Review of a minibinder against a Flavobacteriales extradiol dioxygenase family protein

A histidine on a loop, just ahead of a helix, marked the binding site on the target, an extradiol dioxygenase family protein from Flavobacteriales. All structures and binding effects here were model predictions, and experiments might show otherwise.

Target sequence: MENKFHVSLPCMHIEATENFYNKIIGATIGRKAKNWVDVNLFGHQITFTKSGKFNFEYPNYMFEKTVLPSFHFGVIMDKTEWNNLYEKLKAHIHIDKTLFLYDQNGEHQSYFIKDPNGYVIEFKCFSADNSIFKS

Starting binder, 73 residues: MKPKEKFELLKDKLKPIFSEPKLLFLLAYENGKVIDYLFVYEREGKLYLGDTNGNSDEITEEEKKDLYEEVTK

A model of the two together, with the target as the first chain:
């Protein structure tokens, strides 16, 4: 069994968050309680815990002329799954398909959505399978 | 600003992207980009209109219907 990534994140609206990840993104829902929910985001576990109000204004940075929030998370997918998910999420796009590192090691495409908490989610597809960990 | 007030400010830019009797996701668009988010959800038998800043207004099922009709006309 391969190790899985896990992250715990605060959220302001458990019910809206659960439904967004399940019905809009197509993630599956795992364990849950009144004030927390596990989301299986394509094989990786995100636990959302209900919290009071908080500010999701993270510093931005620029990568190849695209302004990105310094905090975001996402999933690296094969091209077929990536394209299929894009068609499902078209109405939700925050930053549309962008190619990064053209003709360089680590070349990839991404699109970004925003969830009901203000989290930015990246779906990434590399041009070659060796790109994310190659030095 | 309360979510009902935000709805009135944004209503001409809002589009419904998912709707069920007790669930509604609305995205505000400007220049082809999402600039804001409003949603209706149920918690403990009550409906709420919420925003990305953690604010919420309790609403009725009739109010949810009116919100949906306003953005789809």
């Amino acid at each position: 069994m391969e190790n899985k990534f896990h992250v715990s994140l605060p959220c302001m609206h458990i019910e809206a968050t659960e439904n967004f990840y399940n019905k809009i993104i197509g993630a599956t829902i795992g364990r849950k309680a009144k004030n927390w929910v596990d989301v299986n985001l394509f094989g990786h576990q995100i636990t959302f815990t209900k919290s009071g109000k908080f500010n999701f204004e993270y510093p931005n940075y620029m990568f190849e002329k695209t302004v990105l929030p310094s905090f975001h998370f996402g999933v690296i997918m094969d091209k077929t799954e990536w394209n299929n998910l894009y068609e499902k999420l078209k109405a939700h796009i925050h930053i549309d398909k962008t190619l990064f590192l053209y003709d360089q090691n680590g070349e990839h495409q991404s699109y970004f959505i925003k969830d009901p908490n203000g989290y930015v989610i990246e779906f990434k597809c590399f041009s070659a399978d060796n790109s994310i960990f190659k030095s | 600003m309360k979510p009902k007030e935000k709805f009135e400010l944004l209503k001409d830019k809002l589009k419904p992207i998912f709707s069920e009797p007790k669930l509604l996701f609305l995205l505000a668009y400007e220049n082809g980009k999402v600039i804001d988010y409003l949603f209706v959800y149920e918690r403990e038998g009550k409906l709420y209109l919420g925003d990305t800043n953690g604010n919420s207004d309790e609403i009725t099922e009739e109010e949810k219907k009116d919100l949906y009709e306003e953005v789809t006309k």

The binder laid a sheet across the site. Its Phe39, Tyr41 and Asp51 met that histidine, His13, while its Phe18 and Phe25 covered the neighbouring target helix. Binder Tyr37 and Thr52 rested against target Pro116, and binder Arg43 and Glu44 reached a charged patch formed by target Glu15, Lys34 and Lys50. Each candidate was made from, and compared with, the best design so far, the incumbent.

With Thr52 to Lys, predicted binding weakened. The threonine had leaned on target Pro116 from a binder loop. The candidate could not be placed reliably, so a poor fit for the long, charged lysine was only an inference.

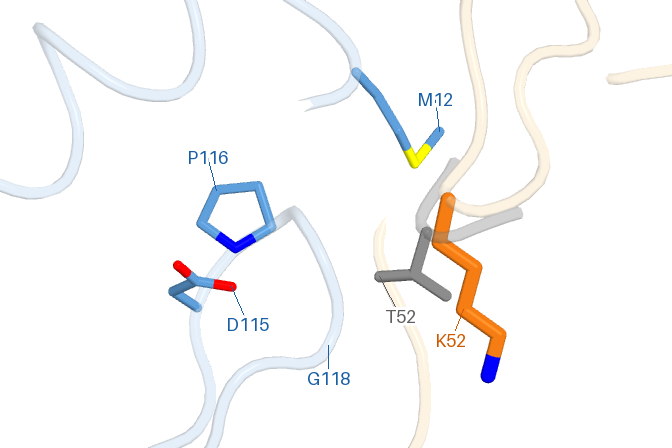
Thr52 to Lys, with the old side chain gray, the new one orange, and target Met12, Asp115, Pro116 and Gly118 blue. Only one of the repeated predictions is pictured each time, with dashes for its possible hydrogen bonds; some don't hold up in repeat predictions, and the text doesn't count them.

The Thr52 to Ser candidate was predicted to lower affinity. It too lacked a dependable bound structure. Serine keeps the hydroxyl but drops the methyl group, so both results suggested that threonine's compact, branched shape suited target Pro116.

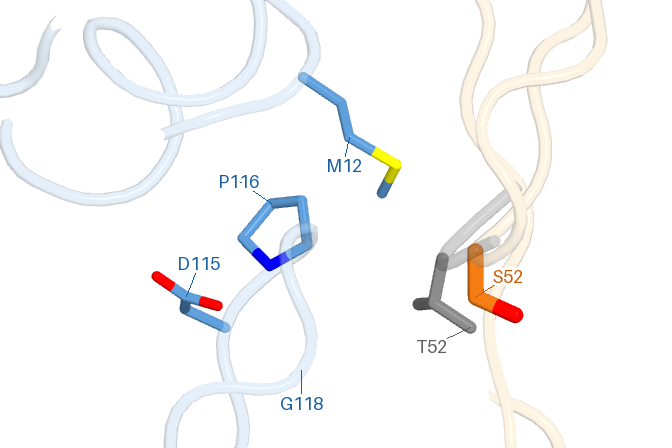
Thr52 to Ser beside target Met12, Asp115, Pro116 and Gly118.

For Leu23 to Thr, computed affinity improved, and the mutation was carried forward. The leucine, on the second strand, had touched target Asn19, whereas threonine found no lasting partner. Binder Ile17 shifted from target His92 to Ile24, and target Ala91 traded a hydrogen bond from binder Tyr29 for contact with binder Val34. Threonine's preference for strands may have helped, but the contacts gave no clear explanation.

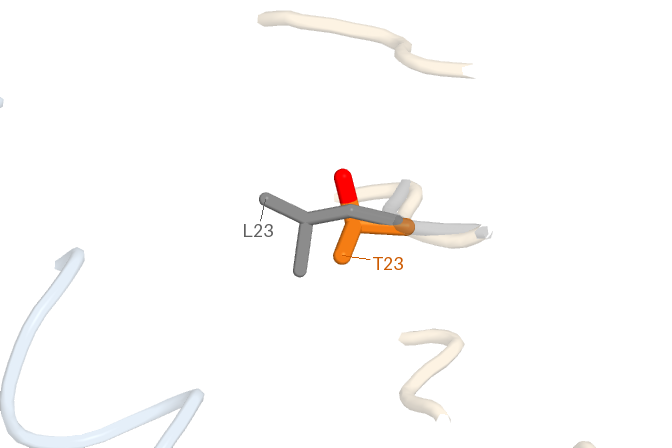
Leu23 to Thr, with the old binder laid onto the new pose.

With Ile17 to Val and Asn55 to Asp together, modelled binding improved, and both entered the incumbent. On the first strand, the shorter valine only grazed target Ile24. On the fifth, Asp55 replaced a hydrogen bond to target Lys53 with packing and a salt bridge, and its backbone bonded to target His13. Charge pairing was a plausible cause, though neither mutation was tested alone.

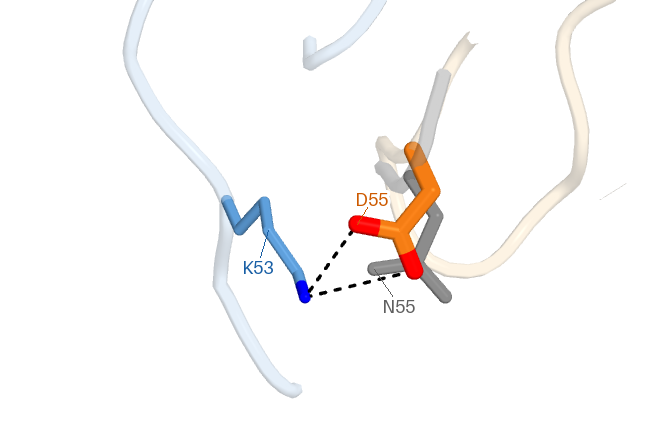
Asn55 to Asp beside target Lys53.

The Lys33 to Val candidate was predicted to bind less well. The third-strand lysine had skimmed target Lys90, Ala91 and Ile93, and valine only brushed target His94. These marginal contacts explained little, although binder Asp55 also lost its backbone bond to target His13.

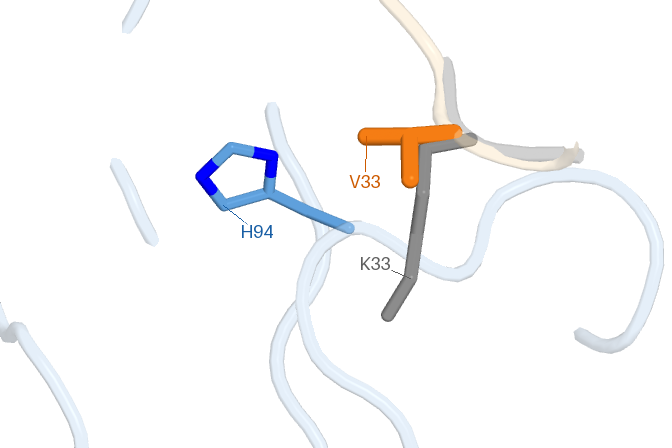
Lys33 to Val near target His94, with the old binder laid onto the new pose.

For Phe25 to Trp, predicted affinity fell sharply. From the second strand, phenylalanine had nestled among target Ala16, Asn19, Phe20 and Ile24. Tryptophan reached target Pro116 as well and hydrogen-bonded to Asn19, but binder Asp55 lost its bond to target His13 and its packing against Lys53. The larger ring may have unsettled the sheet's fit.

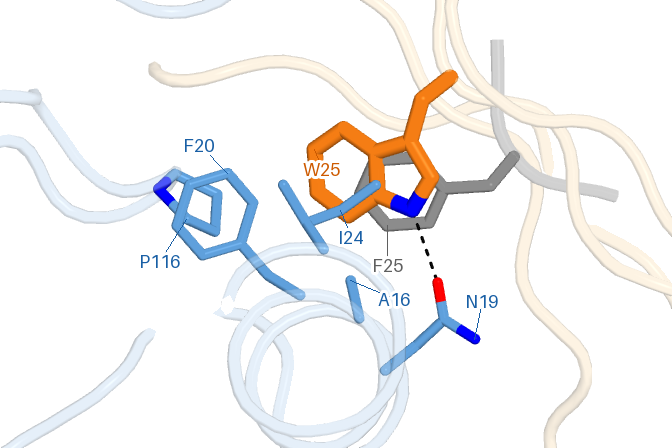
Phe25 to Trp among target Ala16, Asn19, Phe20, Ile24 and Pro116.

With Lys33 to Ile, computed binding weakened greatly. Isoleucine made no persistent target contact, and despite gains elsewhere, binder Phe25 slipped off target Ala16. Since valine had also fared worse, this peripheral position perhaps preferred a flexible, charged side chain to a branched, hydrophobic one.

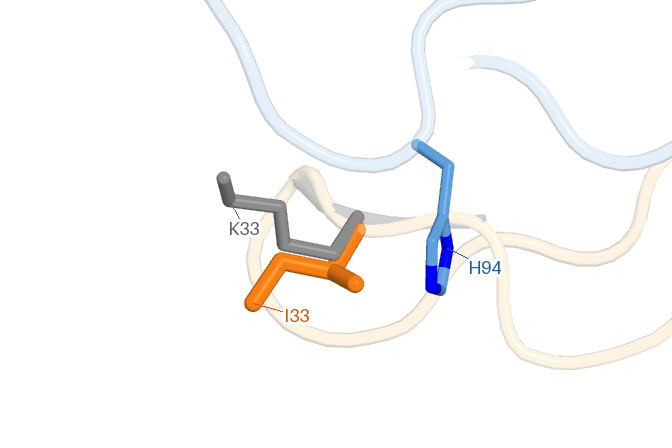
Lys33 to Ile near target His94, with the old binder laid onto the new pose.

The Gly32 to Trp candidate was modelled as lowering affinity. The loop glycine had lain just within reach of target Ala91, and tryptophan found nothing to settle against. Glycine allows backbone angles that other residues resist, which this binder loop may have needed.

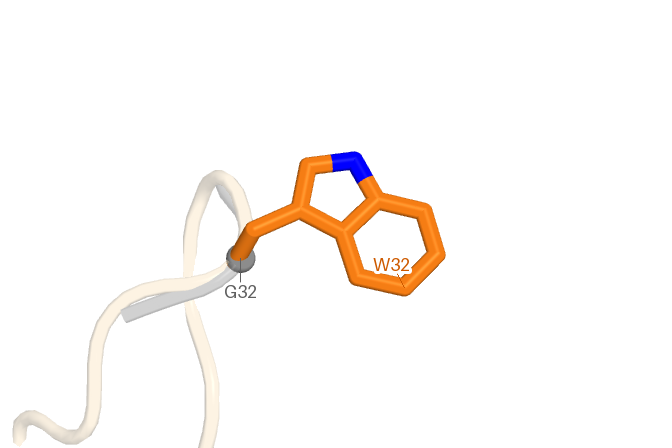
Gly32 to Trp, with the old binder laid onto the new pose.

For Glu44 to Asp, expected affinity declined. This loop position kept its salt bridge to target Lys34 but no longer packed against it. The charge was unchanged, so glutamate's extra methylene probably supplied useful reach.

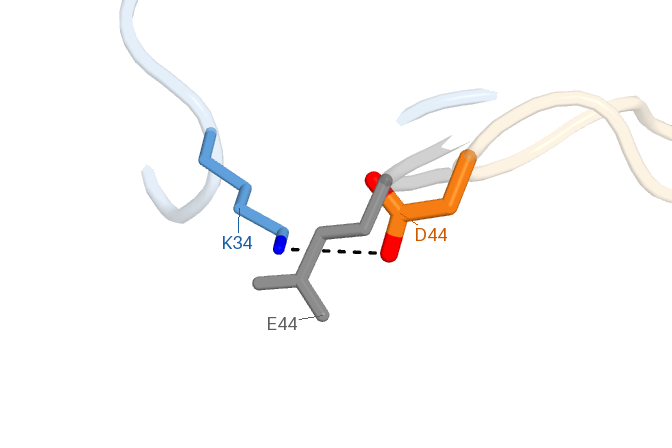
Glu44 to Asp beside target Lys34.

With Arg43 to Leu, predicted binding weakened severely. The third-strand arginine had formed a salt bridge with target Glu15 and hydrogen bonds to target Asn35 and the Lys34 backbone. Leucine merely rested against Glu15, and binder Glu44 lost its salt bridge too. A hydrocarbon side chain apparently could not stand in for that polar network.

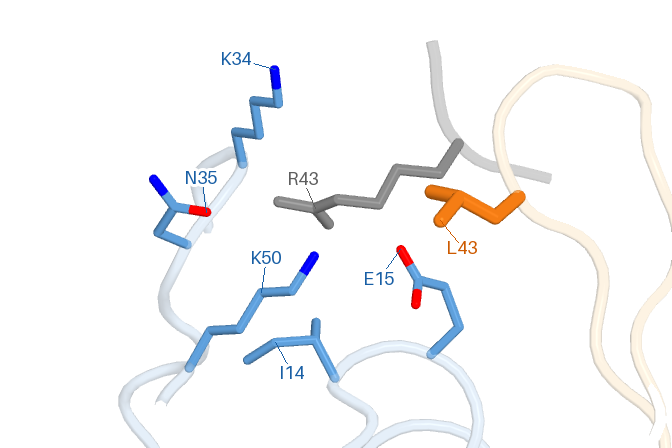
Arg43 to Leu with target Ile14, Glu15, Lys34, Asn35 and Lys50.

The Arg43 to Trp candidate was predicted to lower affinity greatly. No trustworthy bound arrangement emerged. Tryptophan offers bulk but lacks the positive charge that had paired with target Glu15, a likely part of the loss.

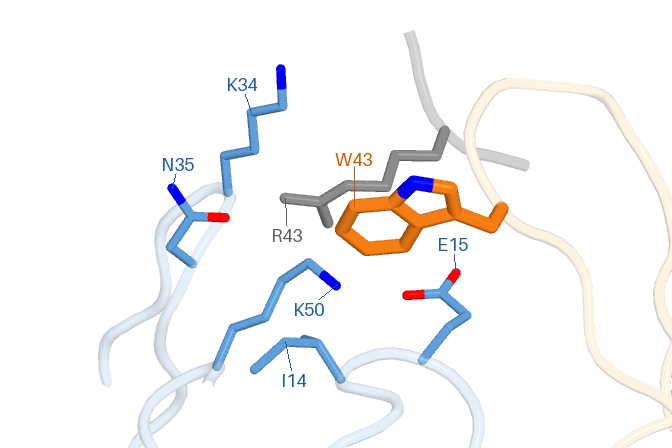
Arg43 to Trp near target Glu15, Lys34, Asn35 and Lys50.

For Glu42 to Ala, computed affinity dropped steeply. Both side chains at this third-strand position made only glancing contact with target Glu15. Binder Asp55 loosened from target His13 and Lys53, but the local contacts did not explain so large an effect.

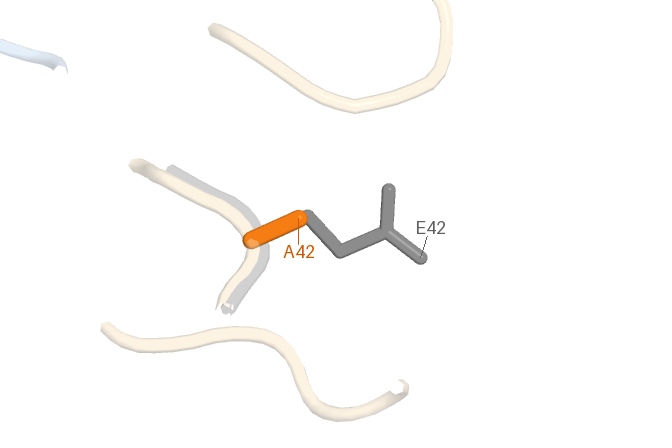
Glu42 to Ala, with no target residue close enough to draw.

With Arg43 to Glu, modelled binding weakened markedly. Arginine had sat near the like charge of target Lys50, and glutamate formed a salt bridge with that lysine. However, the links to target Glu15, Lys34 and Asn35 vanished, and the new pairing seemed a poor exchange for them.

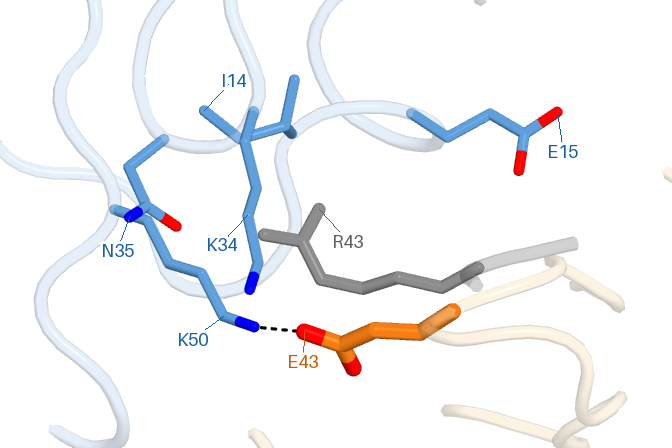
Arg43 to Glu near target Glu15, Lys34, Asn35 and Lys50.

The Gly54 to Ile candidate had far lower predicted affinity. The fifth-strand glycine had lightly touched target Met12, His13 and Lys53. The candidate's placement was uncertain, but a branched side chain may not have fitted there.

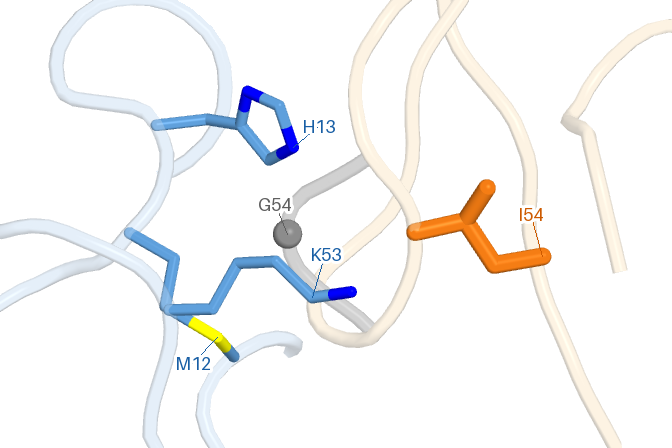
Gly54 to Ile laid onto the earlier pose, with target Met12, His13 and Lys53.

For Phe18 to Asn combined with Arg43 to Asp, expected affinity declined sharply. In the incumbent, first-strand Phe18 had lain against target Asn19 and Lys23. The candidate removed that ring and reversed the charge facing target Glu15, and it yielded no reliable complex. The two effects could not be separated.

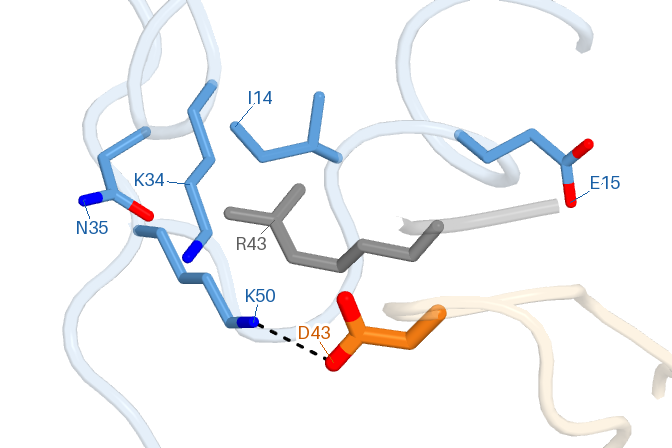
Arg43 to Asp near target Glu15, Lys34, Asn35 and Lys50.

With Gly54 to Lys, predicted binding weakened greatly, and the binding mode was unresolved. Repulsion from target Lys53 was possible, but neutral isoleucine had also done badly, so lack of room or a need for glycine's flexibility better fitted both results.

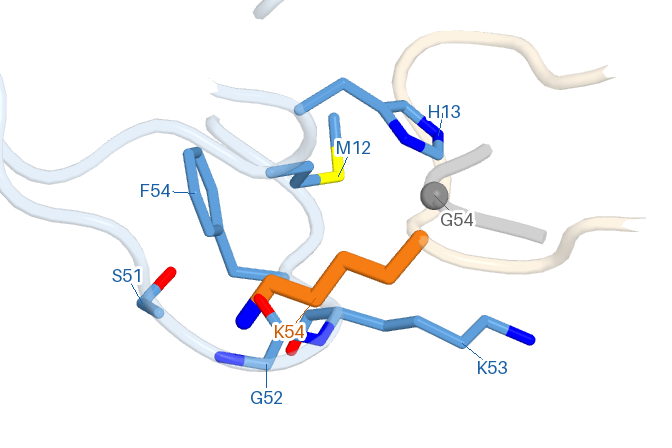
Gly54 to Lys laid onto the earlier pose, with target Met12, His13 and Ser51 through Phe54.

The Tyr37 to Met candidate was predicted to enhance affinity and became the incumbent. The third-strand tyrosine had hydrogen-bonded to target His92 and the Lys114 backbone. Methionine gave up those bonds, kept the packing against target Phe20 and Pro116, and added Asp115. Elsewhere, binder Thr23 bonded to target Asn19, while binder Phe25 left target Ala16. A flexible, nonpolar chain may have fitted this patch better than a rigid ring.

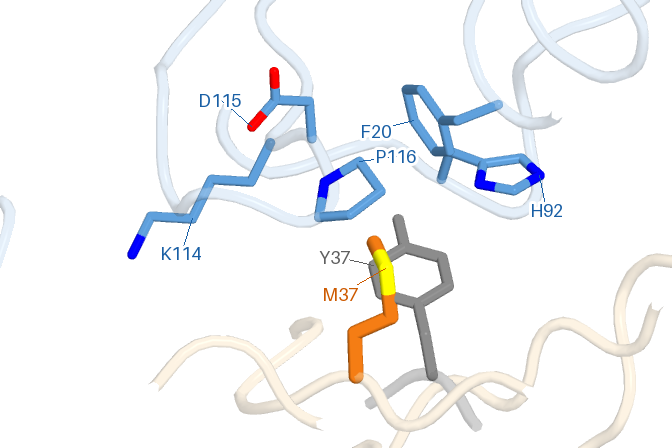
Tyr37 to Met among target Phe20, His92, Lys114, Asp115 and Pro116.

For Phe18 to Asp combined with Arg43 to Ser, computed affinity fell steeply. Aspartate lost the ring's contacts with target Lys23 and Ile24, and serine reduced the arginine network to a hydrogen bond with target Glu15. Either loss, or both, could have been responsible.

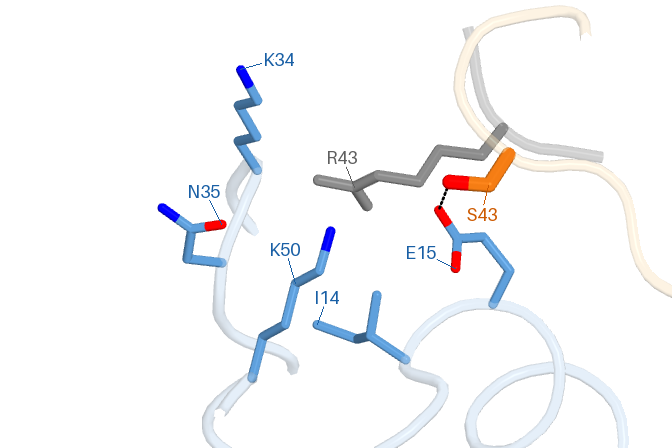
Arg43 to Ser near target Glu15, Lys34, Asn35 and Lys50.

With Tyr41 to Leu, modelled binding weakened severely. Leucine still touched target His13 and Glu15 from the third strand, but lost tyrosine's hydrogen bond to His13 and its contact with target Ala16. Binder Arg43 also let go of target Asn35, suggesting that the tyrosine both held the histidine and steadied nearby contacts.

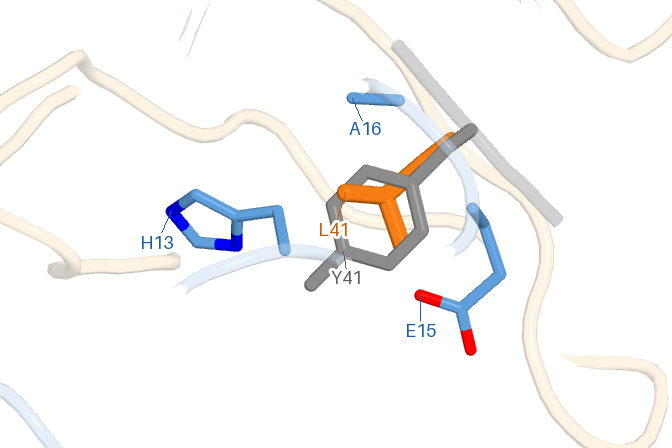
Tyr41 to Leu beside target His13, Glu15 and Ala16.

The best design overall was the Tyr37 to Met candidate, which also carried Ile17 to Val, Leu23 to Thr and Asn55 to Asp. It was predicted to bind far better than the start, with a confidently modelled interface.

Final sequence: MKPKEKFELLKDKLKPVFSEPKTLFLLAYENGKVIDMLFVYEREGKLYLGDTNGDSDEITEEEKKDLYEEVTK

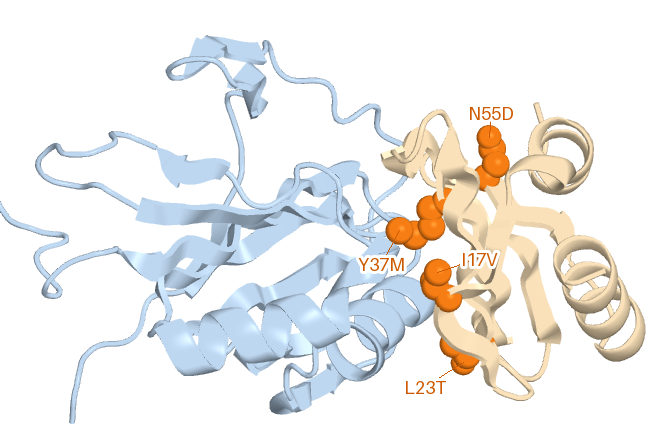
The final complex, with the target pale blue, the binder pale orange and side chains that differ from the start as orange spheres.

The predictions favored a sheet with specific polar contacts beside a hydrophobic patch. On the polar side, they favored binder Arg43 spanning target Glu15, Lys34 and Asn35, binder Tyr41 bonding to target His13, and the full length of binder Glu44 at target Lys34. Binder Asp55 opposite target Lys53 was supported only together with binder Val17. Over target Phe20, Ile24 and Pro116, they favored phenylalanine at binder position 25, methionine at 37 and threonine at 52, with threonine at 23 near the edge. Binder Phe18 and Phe39 also lined the interface, though the former was never changed alone and the latter never changed at all.

The predictions argued against replacing binder Arg43 with a hydrophobic or acidic residue, enlarging its Phe25, or adding bulk at its Gly32 or Gly54. They also favored keeping binder Lys33 and Glu42, where nonpolar replacements were costly even though both residues scarcely met the target.